User: The target is an SCP domain-containing protein, and the starting design is a 63-residue minibinder.

Target sequence: MSFWTIIALRAVGRVTASFLLLAAPAMAAESPAELISSFRLKHSETLVVRDATLDRIALEQVRAMAAKNDLSHEVLGPFTKRVAPARAGRAAENIAYGYESFEKTLGQWIDSSGHRKNLLLRNASRVGIASAKDASGKRTYWAMVIAGDYEPKPRKGKKEKEPLVAVKREAAPSGRPKASACRIKVLSLCI

Starting design: MSEEEYPYKPLGIRLEPDGNLYVSVEALGEILEIRIAPEANDNAKKAVFQAVKEFYEEKEKEQ

Predicted structure:
Amino acid sequence: MSFWTIIALRAVGRVTASFLLLAAPAMAAESPAELISSFRLKHSETLVVRDATLDRIALEQVRAMAAKNDLSHEVLGPFTKRVAPARAGRAAENIAYGYESFEKTLGQWIDSSGHRKNLLLRNASRVGIASAKDASGKRTYWAMVIAGDYEPKPRKGKKEKEPLVAVKREAAPSGRPKASACRIKVLSLCI
Amino acid sequence: MSEEEYPYKPLGIRLEPDGNLYVSVEALGEILEIRIAPEANDNAKKAVFQAVKEFYEEKEKEQ
Repeated sequence: MSFWTIIALRAVGRVTASFLLLAAPAMAAESPAELISSFRLKHSETLVVRDATLDRIALEQVRAMAAKNDLSHEVLGPFTKRVAPARAGRAAENIAYGYESFEKTLGQWIDSSGHRKNLLLRNASRVGIASAKDASGKRTYWAMVIAGDYEPKPRKGKKEKEPLVAVKREAAPSGRPKASACRIKVLSLCI
Repeated sequence: MSEEEYPYKPLGIRLEPDGNLYVSVEALGEILEIRIAPEANDNAKKAVFQAVKEFYEEKEKEQ
């Protein structure tokens, strides 16, 4: 019984170990809401999620500011009326222009105690963020609106007399000199 | 990569449940926080926003 002597045609086989490790990049850059939430969690506040109503409010605001080149919370009328559709017990808005990057804009808001306080709005749960370029394409406006559903208890009975307008000043991180004591008169108030 | 000076200008506003409104502006080494009571009339509110805008613009021109 003789068996085949096969002439070994050693064709190097096509090793088709198709190893498709198309790993998408581990994580895309964090979204604006994720960046805000990370900052909030580090400071003992709750996370926030994108909200379609707040996104629309922010987008309308930033488009108006960009169209007019006017950095103002009031470009579309009073903030309190603009934010009413969100049905929030508490809300805040940060606006700016300058940086094309949200991360840089957020960093500047964090470095400003007033804007940082808005980022850390107590009991906030929802956020909207938008940007728009002006007609020149060189200036980017940003708006963030953050809100919570907190409803205050009606505990107003005998309120001590408080000024209708009050001003607080503090040094900014930039280290620039302070303004003089009374630069601008608003009614009977210096600011 | 260009670190060109962008004219960065931040502004902030906050509405608290008691109806107080807080306006924050940063200009030229200062942060101002202005509280406006809910009892303030519309003229007082407009005057505050106008004054903040003018203060901010005047300080920024010194840069």

How does the binder sit?

Reply: All structures and binding outcomes here are computational predictions, not measurements. The binder's first strand pairs with the target strand running from Ala91 to Ile95, with side chains against target His73, Phe79 and His115. Its third strand pairs with the target stretch from Leu164 to Glu170, and its helix adds further packing.

User: Binder Leu21, in the second strand, grazes target Phe79 and Thr80. With L21P, is binding tightened or loosened?

Reply: Greatly loosened, by the look of the prediction. No reliable pose emerges. Proline lacks a backbone NH and fits poorly in strands, so it probably disrupts the binder's sheet.

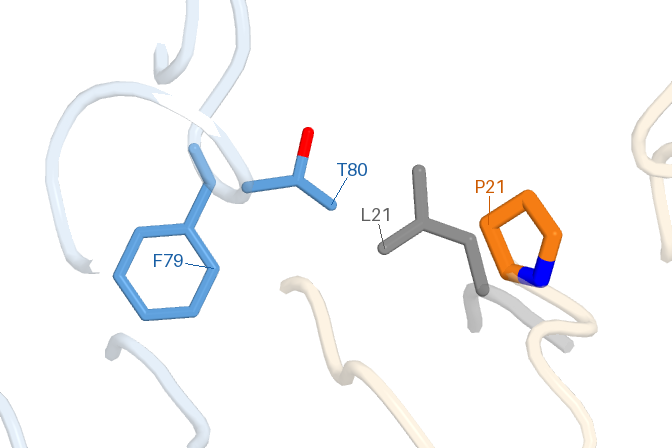
L21P near target Phe79 and Thr80, with the old side chain gray, the new one orange and target residues blue. Only one of the repeated predictions is pictured each time, with dashes for its possible hydrogen bonds; the text goes by what most predictions agree on, which may be fewer bonds.

User: Binder Arg14 lies against target Ala92, Leu121 and the similarly charged Lys117. True or false: R14H would favor binding.

Reply: False; it is predicted to disfavor binding. His14 keeps only Ala92. Despite new contacts elsewhere, losing arginine's long reach seems to cost more than easing the repulsion gains.

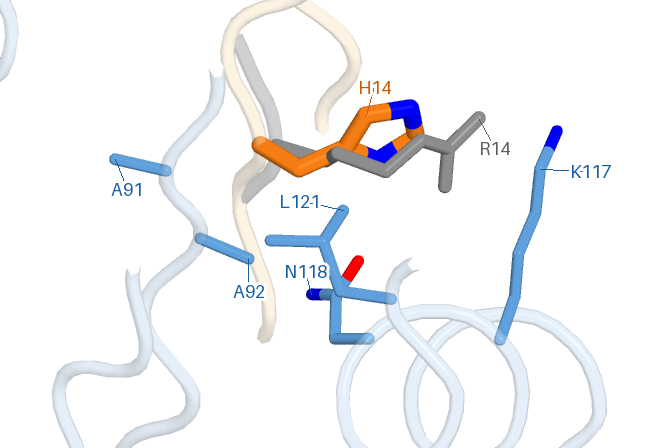
R14H with target Ala92, Lys117 and Leu121.

User: Binder Asp18 sits in a loop with no lasting target contact. If we make D18N, do we lose affinity?

Reply: Yes, predicted affinity falls, and the placement becomes uncertain. The contacts don't explain this, though the change does remove a negative charge.

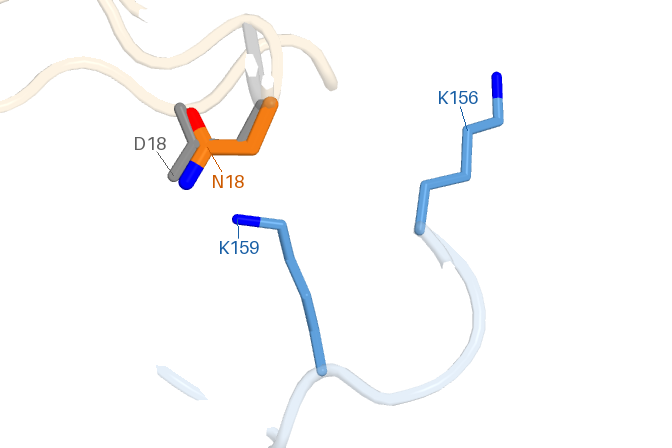
D18N with target Lys156 and Lys159.

User: Back to binder Arg14, beside target Ala92, Lys117 and Leu121. Does R14E tighten or loosen binding?

Reply: The prediction is much looser binding, with no dependable pose. Glutamate might seem a natural partner for Lys117, but like histidine it is shorter than arginine and may not reproduce its packing.

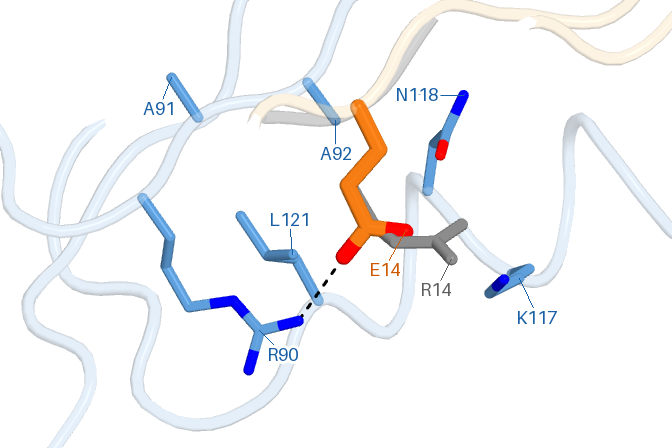
R14E with target Arg90, Ala92, Lys117 and Leu121.

User: Binder Gly29, in a loop, just brushes target Glu170 and Ala172. True or false: G29V would favor binding.

Reply: False; it is expected to disfavor binding strongly. The binder finds no convincing position. The turn may need a backbone shape that glycine adopts easily and branched valine resists.

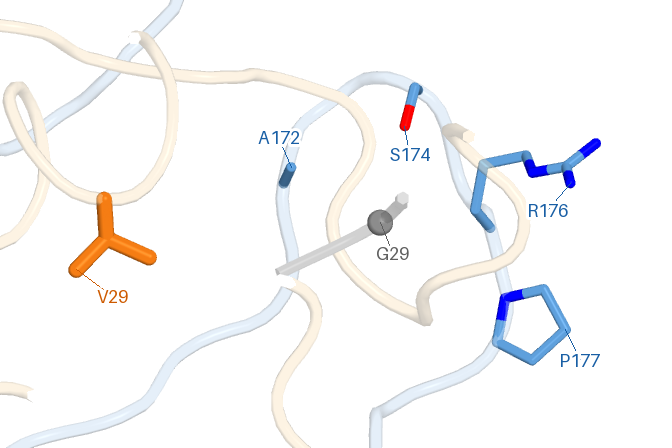
G29V laid onto the earlier design's pose, with target Ala172, Ser174, Arg176 and Pro177.

User: Would D18L, at the binder aspartate without a steady partner, cost us affinity?

Reply: Yes, computed affinity drops, and the pose is unresolved. As with asparagine, no lost contact accounts for it. Aspartate may shape the loop or provide a useful charge.

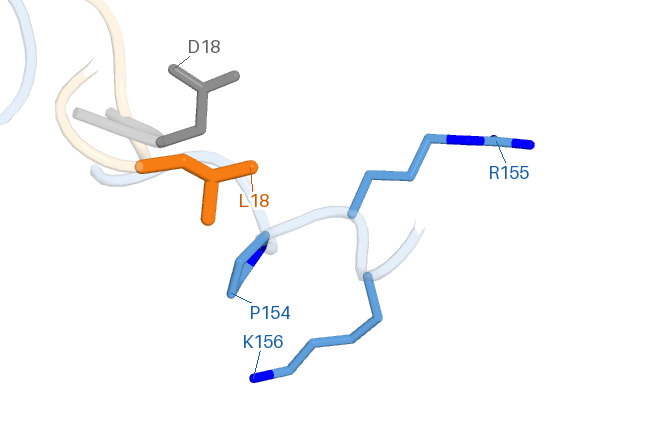
D18L with target Pro154, Arg155 and Lys156.

User: Binder Glu16 rests on target Arg90 and forms a salt bridge with it. With E16D, is binding tighter or looser?

Reply: Far looser, as modelled, with no trustworthy pose. Aspartate keeps the charge but is one carbon shorter and less suited to strands, so it may struggle to reach Arg90.

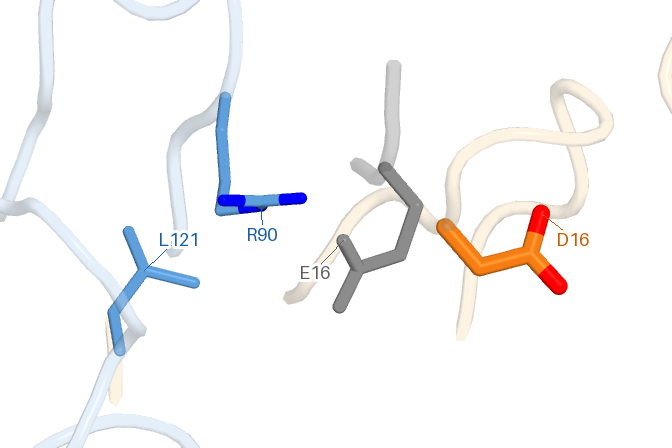
E16D laid onto the earlier design's pose, with target Arg90 and Leu121.

User: Binder Leu15 contacts target Phe79 and Thr80 and pairs backbones with Ala91, while binder Asp18 has no regular partner. True or false: L15M with D18Q would favor binding.

Reply: False; the pair is predicted to weaken binding, and the docking is uncertain. Methionine may fit less snugly, but the other Asp18 replacements also hurt, so neither mutation can be singled out.

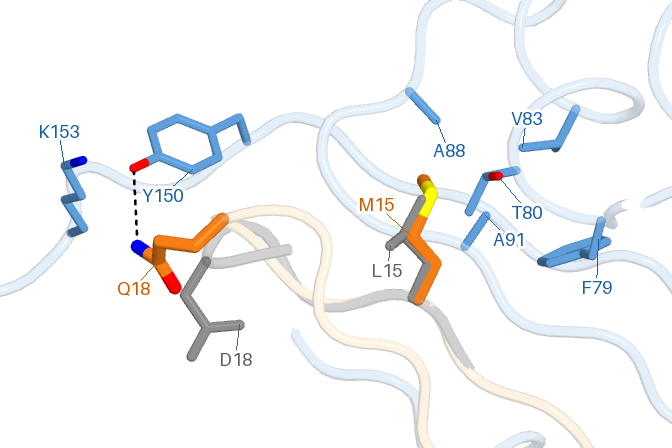
L15M and D18Q with target Phe79, Thr80, Ala91, Tyr150 and Lys153.

User: The backbone of binder Gly12 hydrogen-bonds to target His73 and His115. If we make G12S, do we lose affinity?

Reply: No, we are predicted to gain it, and this design becomes the current lead. Ser12 hydrogen-bonds to the backbone of target Gly114 and nestles against His115. A small polar side chain seems to suit this spot, even though binder Leu11 loses its pairing and packing with target Ile95.

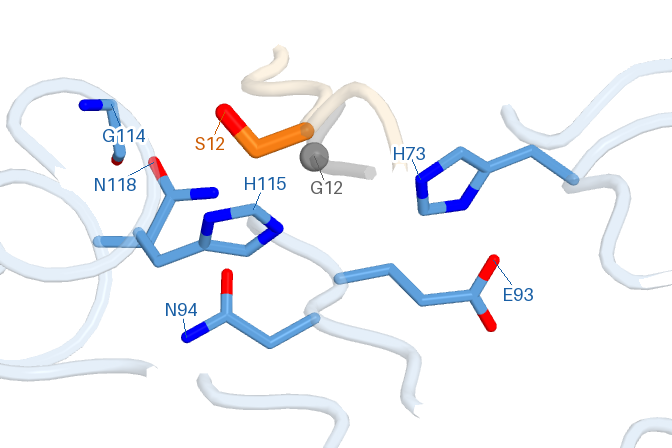
G12S with target His73, Gly114 and His115.

User: In the current lead, binder Leu21 skims target Phe79 and Thr80, and binder Ile34 leans on target Val167. Do L21R and I34S together tighten or loosen binding?

Reply: They loosen it sharply in the prediction, leaving no credible pose. Both replace hydrophobic strand residues with polar ones, which could undermine the fold or the interface. Their shares can't be separated.

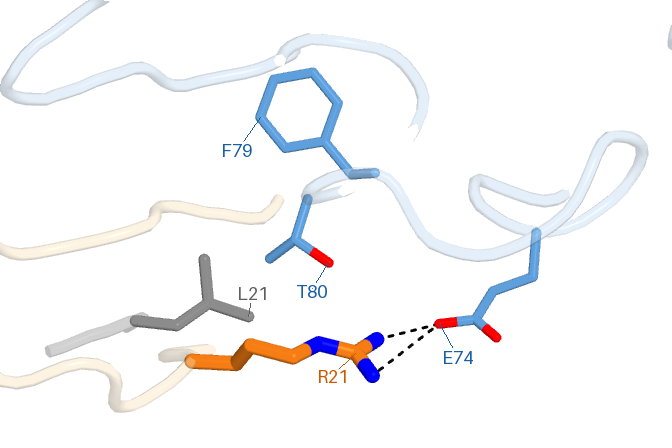
L21R with target Glu74, Phe79 and Thr80.

User: Binder Ser12 touches target Gly114 and His115, and binder Glu30 now forms a salt bridge with target Arg183. True or false: S12L with E30I would favor binding.

Reply: False; modelled binding is much weaker, and the binder has no clear placement. Leucine may crowd the space serine fits, and isoleucine cannot form a salt bridge. Either or both could be responsible.

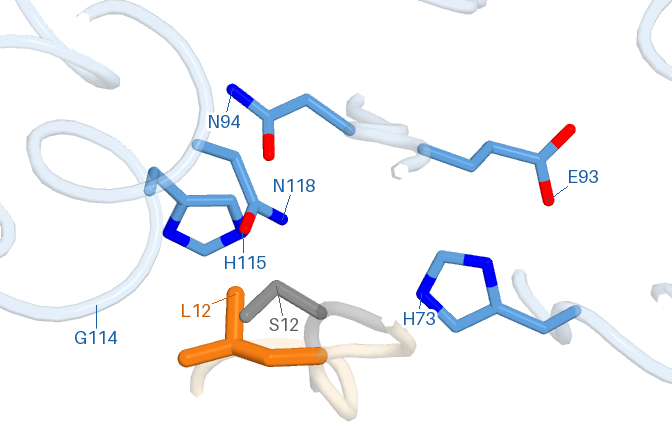
S12L with target His73, Gly114 and His115.

User: Lys53, in the binder's helix, makes a salt bridge with target Asp70. Does K53E lose affinity?

Reply: No, predicted affinity is about the same, and the current lead stays. Glu53 gives up the bridge and only grazes target Leu71, while a few other contacts come and go. That bridge apparently contributes little.

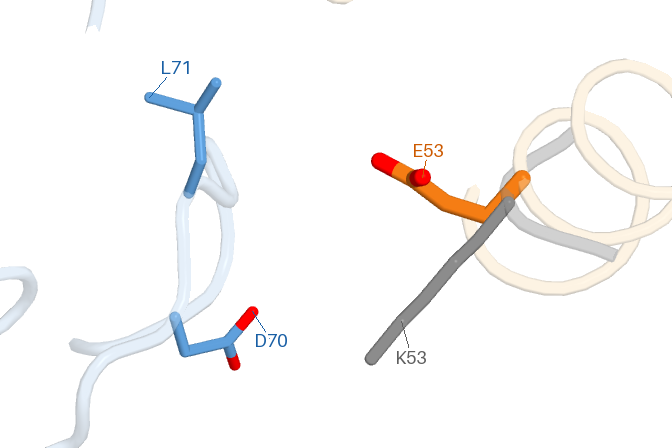
K53E with target Asp70 and Leu71.

User: Binder Ile13 presses against target His73, Phe79 and Glu93, and its backbone bonds to Glu93 and Asn118. With I13E, is binding tightened or loosened?

Reply: Greatly loosened, going by the prediction, and no firm pose remains. A negative charge beside Glu93 and the Phe79 ring is probably unwelcome.

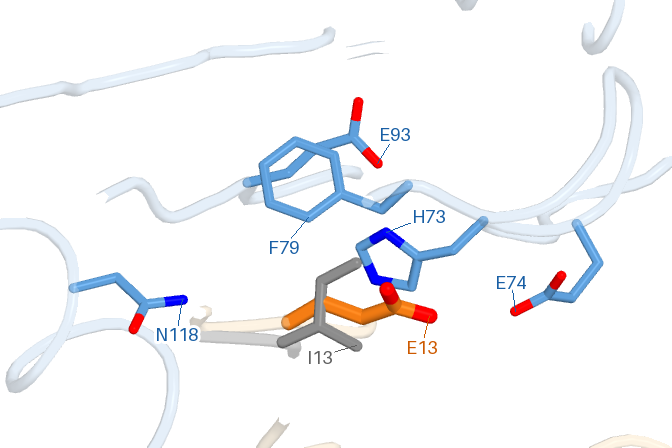
I13E with target His73, Phe79, Glu93 and Asn118.

User: Take that same Ile13, plus binder Ser24, which lightly touches target Gly114. True or false: I13T with S24N would favor binding.

Reply: True, and the predicted gain is large, making this the current lead. Thr13 stops packing against Glu93 but keeps His73, Phe79 and both backbone bonds, while Asn24 settles onto Gly114. The pose shifts, and binder Leu11 pairs with target Ile95 again. Threonine is branched and uncharged like isoleucine, which may explain why it fits where glutamate doesn't. The credit can't be divided between the two mutations.

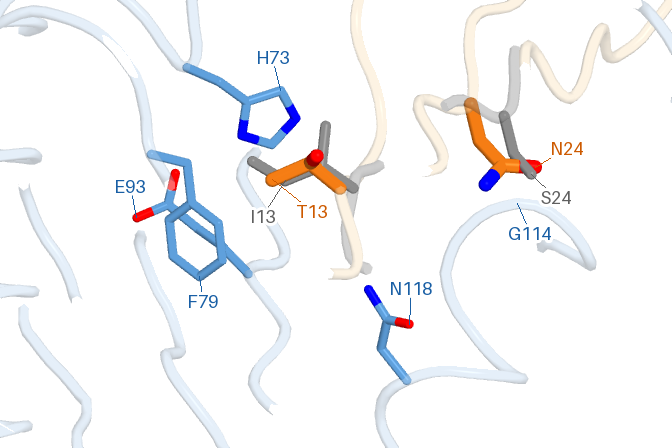
I13T and S24N with target His73, Phe79, Glu93 and Gly114.

User: Binder Ile31 now lies against target Gly114 and Ala172 and pairs backbones with Glu170. If we make I31E, do we lose affinity?

Reply: No, computed affinity rises, and the mutation is kept. Glu31 retains the pairing, packs against target Ser113 and Glu170, and hydrogen-bonds to Ser112 and the backbone of Ser113 and Gly114. Exposed backbone NH groups at a helix's start are good partners for a carboxylate, which likely explains the gain despite a few contacts lost elsewhere.

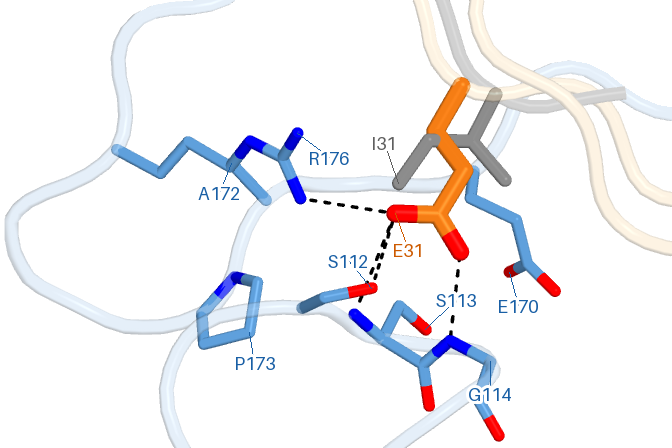
I31E with target Ser112, Ser113, Gly114 and Glu170.

User: Which design is best overall?

Reply: The one carrying G12S, I13T, S24N and I31E. It is predicted to bind far better than the start, with a confidently modelled interface.

Final design: MSEEEYPYKPLSTRLEPDGNLYVNVEALGEELEIRIAPEANDNAKKAVFQAVKEFYEEKEKEQ

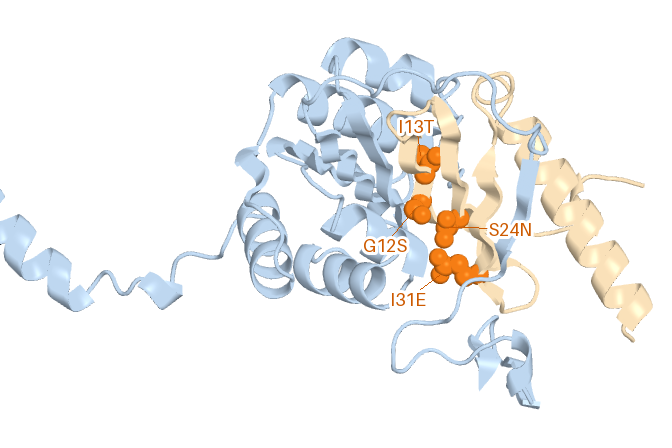
The whole final complex, with the target pale blue, the binder pale orange and side chains that differ from the start as orange spheres.

User: So what does this target want from a binder?

Reply: The predictions favor two paired strands: binder Leu11, Thr13 and Leu15 along target Ile95, Glu93 and Ala91, and binder Glu31, Glu33, Arg35 and Ala37 along target Glu170, Lys168, Ala166 and Leu164.

Around target Ser112 to His115, they favor hydrogen-bonding side chains, with a small serine at binder position 12 and glutamate at 31. They also favor an uncharged, branched residue at 13 against target His73 and Phe79, here threonine in company with Asn24. Length appears to matter for binder Arg14, which reaches target Leu121, and for binder Glu16, which meets target Arg90.

They disfavor proline in the second strand, a negative charge at 13, shorter side chains at 14 or 16, and replacing binder Gly29 or Asp18, however little those two touch the target. Hydrophobic residues at binder positions 21 and 34 look worth keeping, though that evidence is less clean, while a charge reversal at 53 seems to make little difference.